Designing an antibody Fv against a Bacillus DUF3219 family protein

How does an antibody grip a surface that mixes aromatic rings, polar side chains and the backbone of a β-strand? Rings offer area for nonpolar contact, but any polar group buried alongside them gives up water and needs a new partner. That is the problem posed by this site on a DUF3219 family protein from Bacillus, where helices, strands and loops meet.

The target sequence, which may be one domain of the protein, is: MELLELNGVRLKMYDCKESAGKNGRVISFILKVTSETYHDIAVLLYEKTFEIKVPKRGLDFRGKITNYYTSVTNLYNKDETGDFFVEMTEI

The starting Fv is: VH: QVQLQESGAELVRPGASVKLSCKASGYTFTNYNMNWVKQRPGQGLEWIGNINPKSGVINYNQKFKDKATLTVDKSSNTAYIQLSSPTSEDSAVYYCTREELPVLYWGQGTTLTVSA VL: DIQLTQSPALMSASPGEKVTMTCSASSSISLVYWYQQKPRSSPKPWIYLTNKLESGVPARFSGSGSGTSYSLTISSMEAEDAATYYCQQNYFGLTTFGGGTKLELK

Binder residues carry H: for the heavy chain or L: for the light chain, numbered sequentially along each chain; residues without a prefix belong to the target. Each trial mutates the template, the best design so far. All structures and binding effects here come from calculation, not experiment.

What does H:N31S/H:E100M do to the starting design? It is predicted to destabilize the complex severely. In the template, H:N31 in CDR-H1 rests against T66, while H:E100 in CDR-H3 only grazes Y46 and Y68. The variant shortens one side chain and removes the charge from the other. It cannot be placed reliably on the target, so neither its contacts nor each mutation's share of the loss can be read.

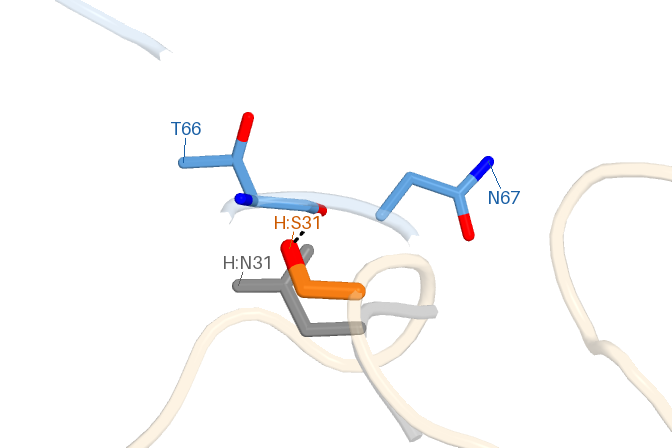
H:N31S is shown near T66 and N67, with the old side chain in gray, the new one in orange and target residues in blue. Here and below, any dashes link polar atoms that lie close in one sampled model; the description keeps to bonds found in a majority of the models.

How does L:N90D, in CDR-L3, fare? It is predicted to be beneficial, and the variant becomes the template. Asparagine and aspartate are nearly the same shape, and both hydrogen-bond to Y38 on a target helix. A carboxylate may accept a stronger bond from the tyrosine hydroxyl, but the contacts alone do not explain the gain.

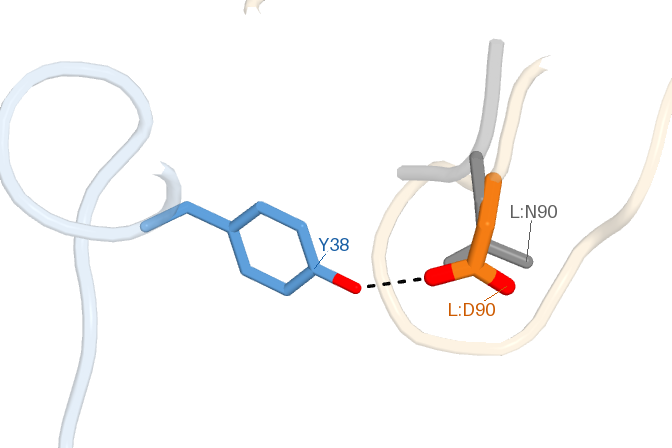
L:N90D is shown beside Y38.

What follows from H:N33R/H:L101Y? The calculation strongly disfavors it. H:N33 in CDR-H1 sits at the fringe of Y68 and Y69. H:L101 in CDR-H3 nestles among L45, Y46, Y68 and F84, and its backbone hydrogen-bonds to Y68. Both replacements are larger and add polar groups, which could crowd this ring-lined region, although the variant has no dependable binding geometry to confirm that.

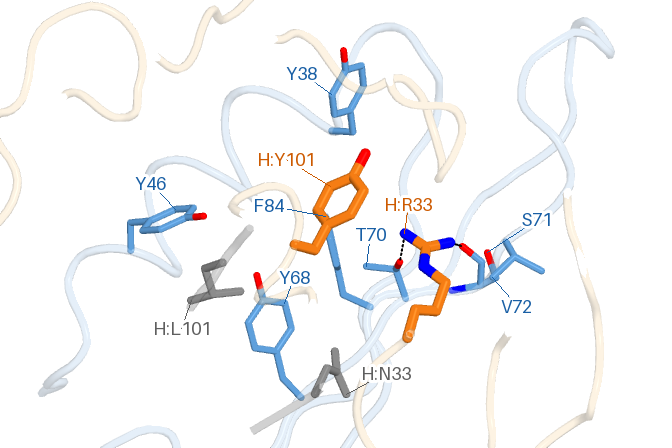
H:L101Y and H:N33R are shown with Y38, Y46, Y68, T70, S71, V72 and F84.

What is the effect of H:E100R/L:Y48W? The result is a large predicted loss. In the current template, H:E100 forms a salt bridge with K48, and the framework residue L:Y48 lies against Y46. Arginine would put a positive charge near the lysine, and tryptophan needs more room than tyrosine. Either could be responsible, and the modelled complex is too uncertain to decide.

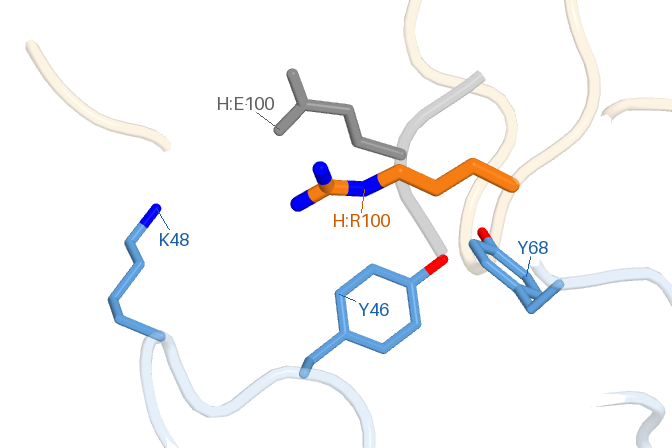
H:E100R is shown with Y46, K48 and Y68.

How does the complex respond to H:N59T/L:S30F? The pair is predicted to be strongly deleterious. H:N59 in CDR-H2 hydrogen-bonds to the backbone of T70, whereas the shorter threonine merely brushes V72. In CDR-L1, L:S30 touches H39, but phenylalanine meets Y38 instead, and L:F92 also loses contact with V72. The missing backbone bond is a plausible cost, though the phenylalanine may contribute too.

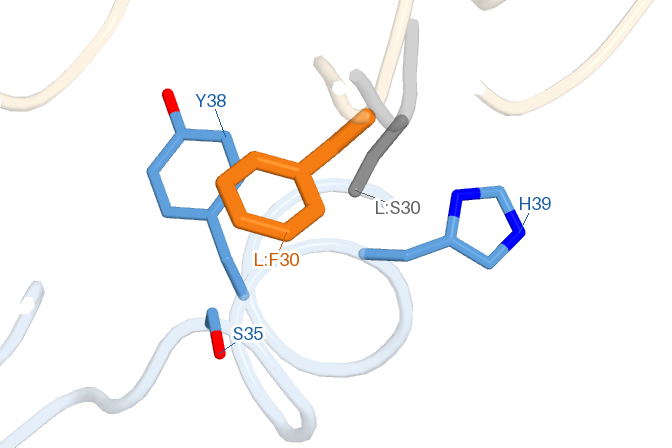
L:S30F is shown with S35, Y38 and H39.

What about H:N52E/H:N59Y, both in CDR-H2? This is predicted to destabilize the complex greatly. H:N52 hydrogen-bonds to N67 and the backbone of Y68 while touching Y69, and H:N59 bonds to the T70 backbone. An amide can both donate and accept hydrogen bonds, which suits a strand. Glutamate cannot donate and tyrosine reaches much farther, so the pairing probably fails, but no trustworthy arrangement emerges for the variant.

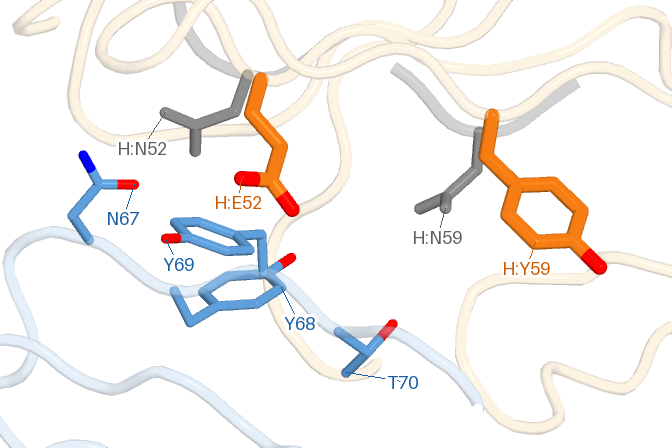
H:N52E and H:N59Y are shown with N67, Y68, Y69 and T70, with the variant laid onto the earlier design's pose.

What happens with H:N33Y/L:G93A? It is heavily disfavored by the calculation. H:N33 has only marginal contact with Y68 and Y69, while the backbone of L:G93 in CDR-L3 hydrogen-bonds to T70. Tyrosine adds considerable bulk, and alanine restricts the backbone shapes open to glycine. Both are possible explanations, since the variant's position on the target is unresolved.

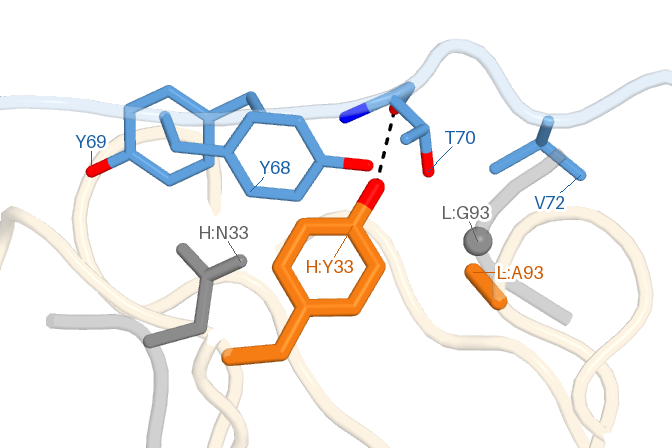
H:N33Y and L:G93A are shown with Y68, Y69, T70 and V72.

How does H:S55F/L:S30H compare with the template? It is predicted to stabilize the complex, and both mutations are carried forward. In CDR-H2, H:S55 touches only Y69, whereas phenylalanine spreads across N67, Y69 and F85. L:H30 keeps the serine's contact with H39 and adds Y38. Elsewhere, H:N33 gains a hydrogen bond to the Y68 backbone, and L:F92 loses contact with V72. Covering more aromatic surface probably helps, but the credit belongs to the pair.

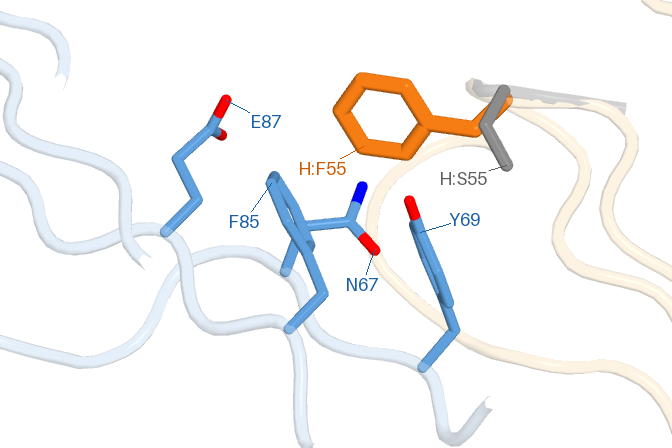
H:S55F is shown with N67, Y69, F85 and E87.

What does H:K54R do in CDR-H2? It is predicted to be neutral, so lysine stays. Both side chains form a salt bridge with E87, suggesting that either long, positive residue serves here. A new hydrogen bond from the L:H30 backbone to H39 brings no evident advantage.

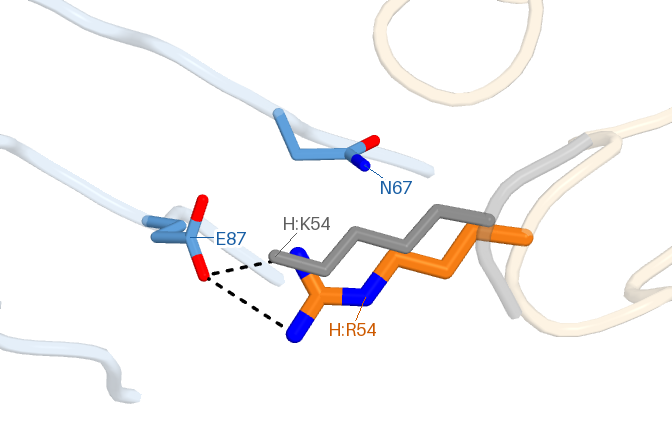
H:K54R is shown with N67 and E87.

Where does H:F55L/L:Y91A lead? It gives a predicted loss. Leucine keeps the contacts of H:F55 with Y69 and F85 but not N67. In CDR-L3, L:Y91 lies against Y38 and L75, while alanine touches only Y76. The H:T30 backbone bond to N67 and the H:N52 contact with Y69 also disappear. New contacts from H:K54, H:N59 and H:L101 apparently do not make up for removing two rings.

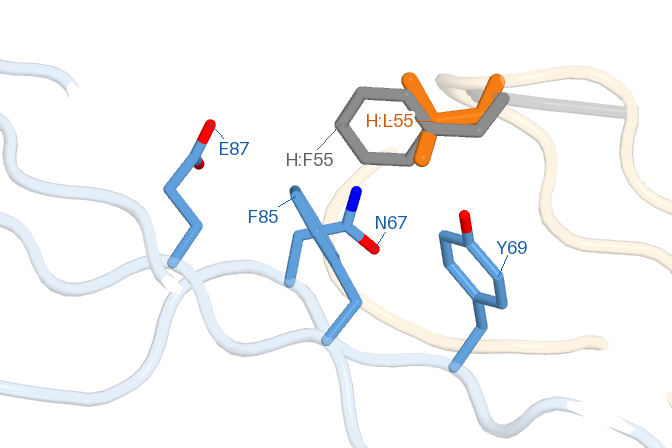
H:F55L is shown with N67, Y69, F85 and E87.

What comes of H:E99D in CDR-H3? The calculation finds essentially no change, and the template stands. Aspartate is one methylene shorter than glutamate, yet it still hydrogen-bonds to Y68 and lies against it. The position seems to tolerate either length when the carboxylate is kept.

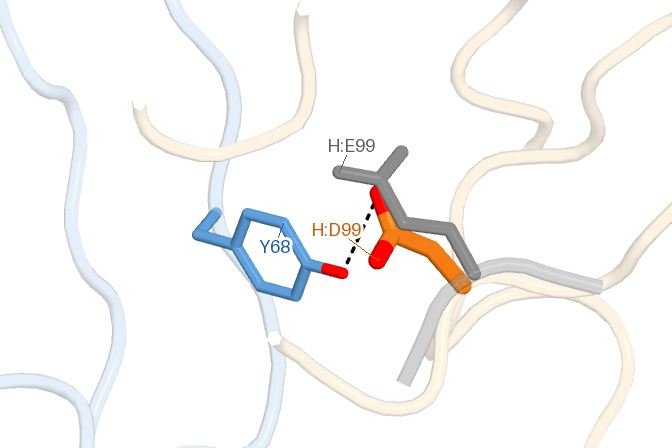
H:E99D is shown beside Y68.

And L:F92V/L:L94N, both in CDR-L3? The pair is predicted to be neutral and is not kept. L:F92 contacts L45 and F84; valine instead meets Y38, T70 and V72, while retaining the backbone bond to T70. Neither residue at L:94 holds a lasting target contact. H:L101 now reaches F84, and L:H30 and L:G93 gain hydrogen bonds to S35 and T70 respectively, which may offset the missing ring.

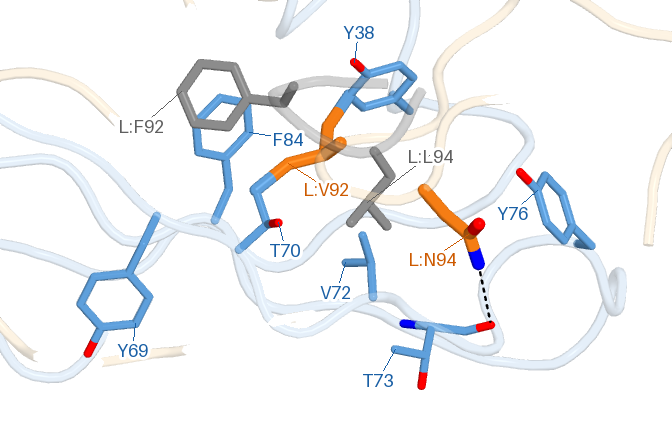
L:F92V and L:L94N are shown with Y38, Y69, T70, V72, T73, Y76 and F84.

What is the outcome of H:N31V/H:E99V? It is predicted to be severely deleterious. H:N31 only skims T66 and N67, but H:E99 both touches and hydrogen-bonds to Y68. A valine side chain cannot make that bond, and its branching may also alter either loop. With no reliable model of the bound variant, these remain inferences.

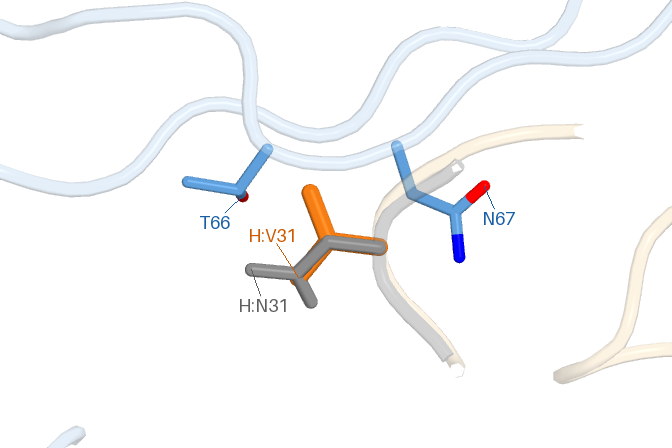
H:N31V is shown with T66 and N67.

How does H:F55A/L:D90H perform? The calculation disfavors it. Alanine retains only Y69 from the three partners of H:F55, and the hydrogen bonds from H:T30 to N67 and from H:N33 to Y68 vanish. In this template L:D90 just grazes Y46, whereas histidine hydrogen-bonds to Y38. That bond and new contacts from H:K54, L:F92 and L:G93 are not enough. Losing the ring is a likely cost, though losing the aspartate may matter too.

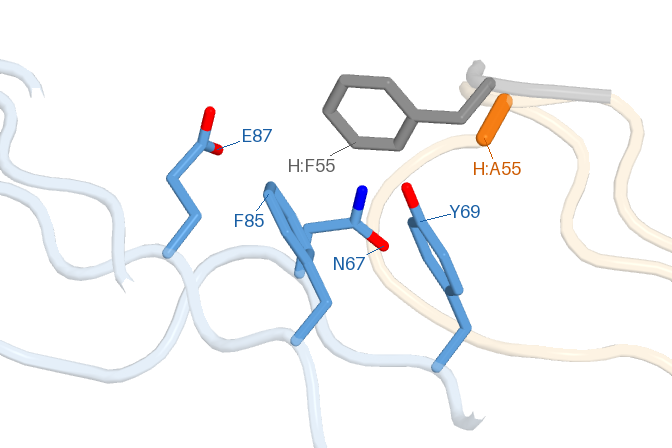
H:F55A is shown with N67, Y69, F85 and E87.

What does H:N33F/H:L101F bring? It brings a large predicted loss. H:F33 lies against Y68 and Y69 but lacks the asparagine's bond to the Y68 backbone. H:F101 adds L45 and F84 to the leucine's contacts with Y46 and Y68, yet loses its own backbone bond to Y68. H:N52 also leaves Y69, while H:K54 and L:Y91 gain contacts. Extra nonpolar contact seems a poor trade for these two hydrogen bonds.

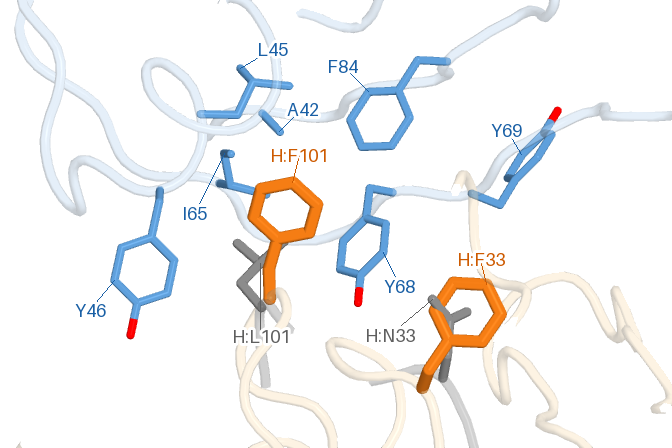
H:L101F and H:N33F are shown with A42, L45, Y46, I65, Y68, Y69 and F84.

What results from H:N33G/H:L101I? It is predicted to destabilize the complex. Glycine gives up the H:N33 bond to the Y68 backbone and makes no persistent contact. Isoleucine, which branches closer to the backbone than leucine, keeps Y46 but loses both the contact and the backbone bond with Y68. Avoiding bulk is evidently not sufficient, probably because Y68 is left less well held.

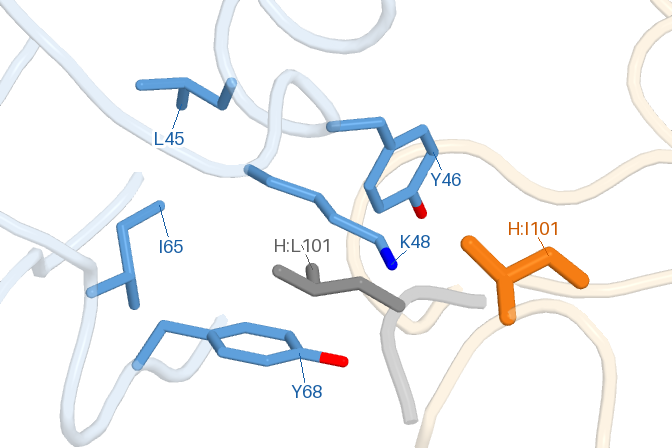
H:L101I is shown with L45, Y46, K48, I65 and Y68.

The best design overall carries L:N90D/H:S55F/L:S30H. It is predicted to be a large improvement on the start, with moderate confidence in the modelled interface. Its sequence is: VH: QVQLQESGAELVRPGASVKLSCKASGYTFTNYNMNWVKQRPGQGLEWIGNINPKFGVINYNQKFKDKATLTVDKSSNTAYIQLSSPTSEDSAVYYCTREELPVLYWGQGTTLTVSA VL: DIQLTQSPALMSASPGEKVTMTCSASSSIHLVYWYQQKPRSSPKPWIYLTNKLESGVPARFSGSGSGTSYSLTISSMEAEDAATYYCQQDYFGLTTFGGGTKLELK

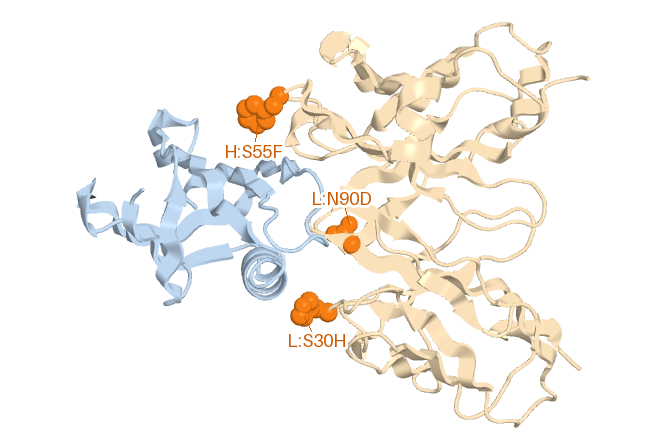
The whole final complex is shown with the target in pale blue, the binder in pale orange and the side chains that differ from the start as orange spheres.

What does this target want from a binder? The predictions favor compact polar side chains along the strand from N67 to T70, with asparagines at H:33, H:52 and H:59 bonding to its backbone. Y68 is central, held also by leucine at H:101 and by glutamate or aspartate at H:99. They favor complementary charges as well: lysine or arginine at H:54 opposite E87, and glutamate at H:100 opposite K48.

Around that core, the calculation favors phenylalanine at H:55 over Y69 and F85, histidine at L:30 beside Y38 and H39, and tyrosine at L:91 against Y38 and L75. Aspartate is preferred to asparagine at L:90, although its bond to Y38 does not persist in the final model. L:L31, L:L49 and H:P102 supply nonpolar cover for Y46, and L:92 accepts phenylalanine or, alongside L:L94N, valine.

The predictions argue against bulky residues at H:33 and H:101, against removing the acids at H:99 and H:100, and against trading backbone hydrogen bonds for more nonpolar contact. Most of these preferences come from paired mutations, so they are firmer as a pattern than at any single position.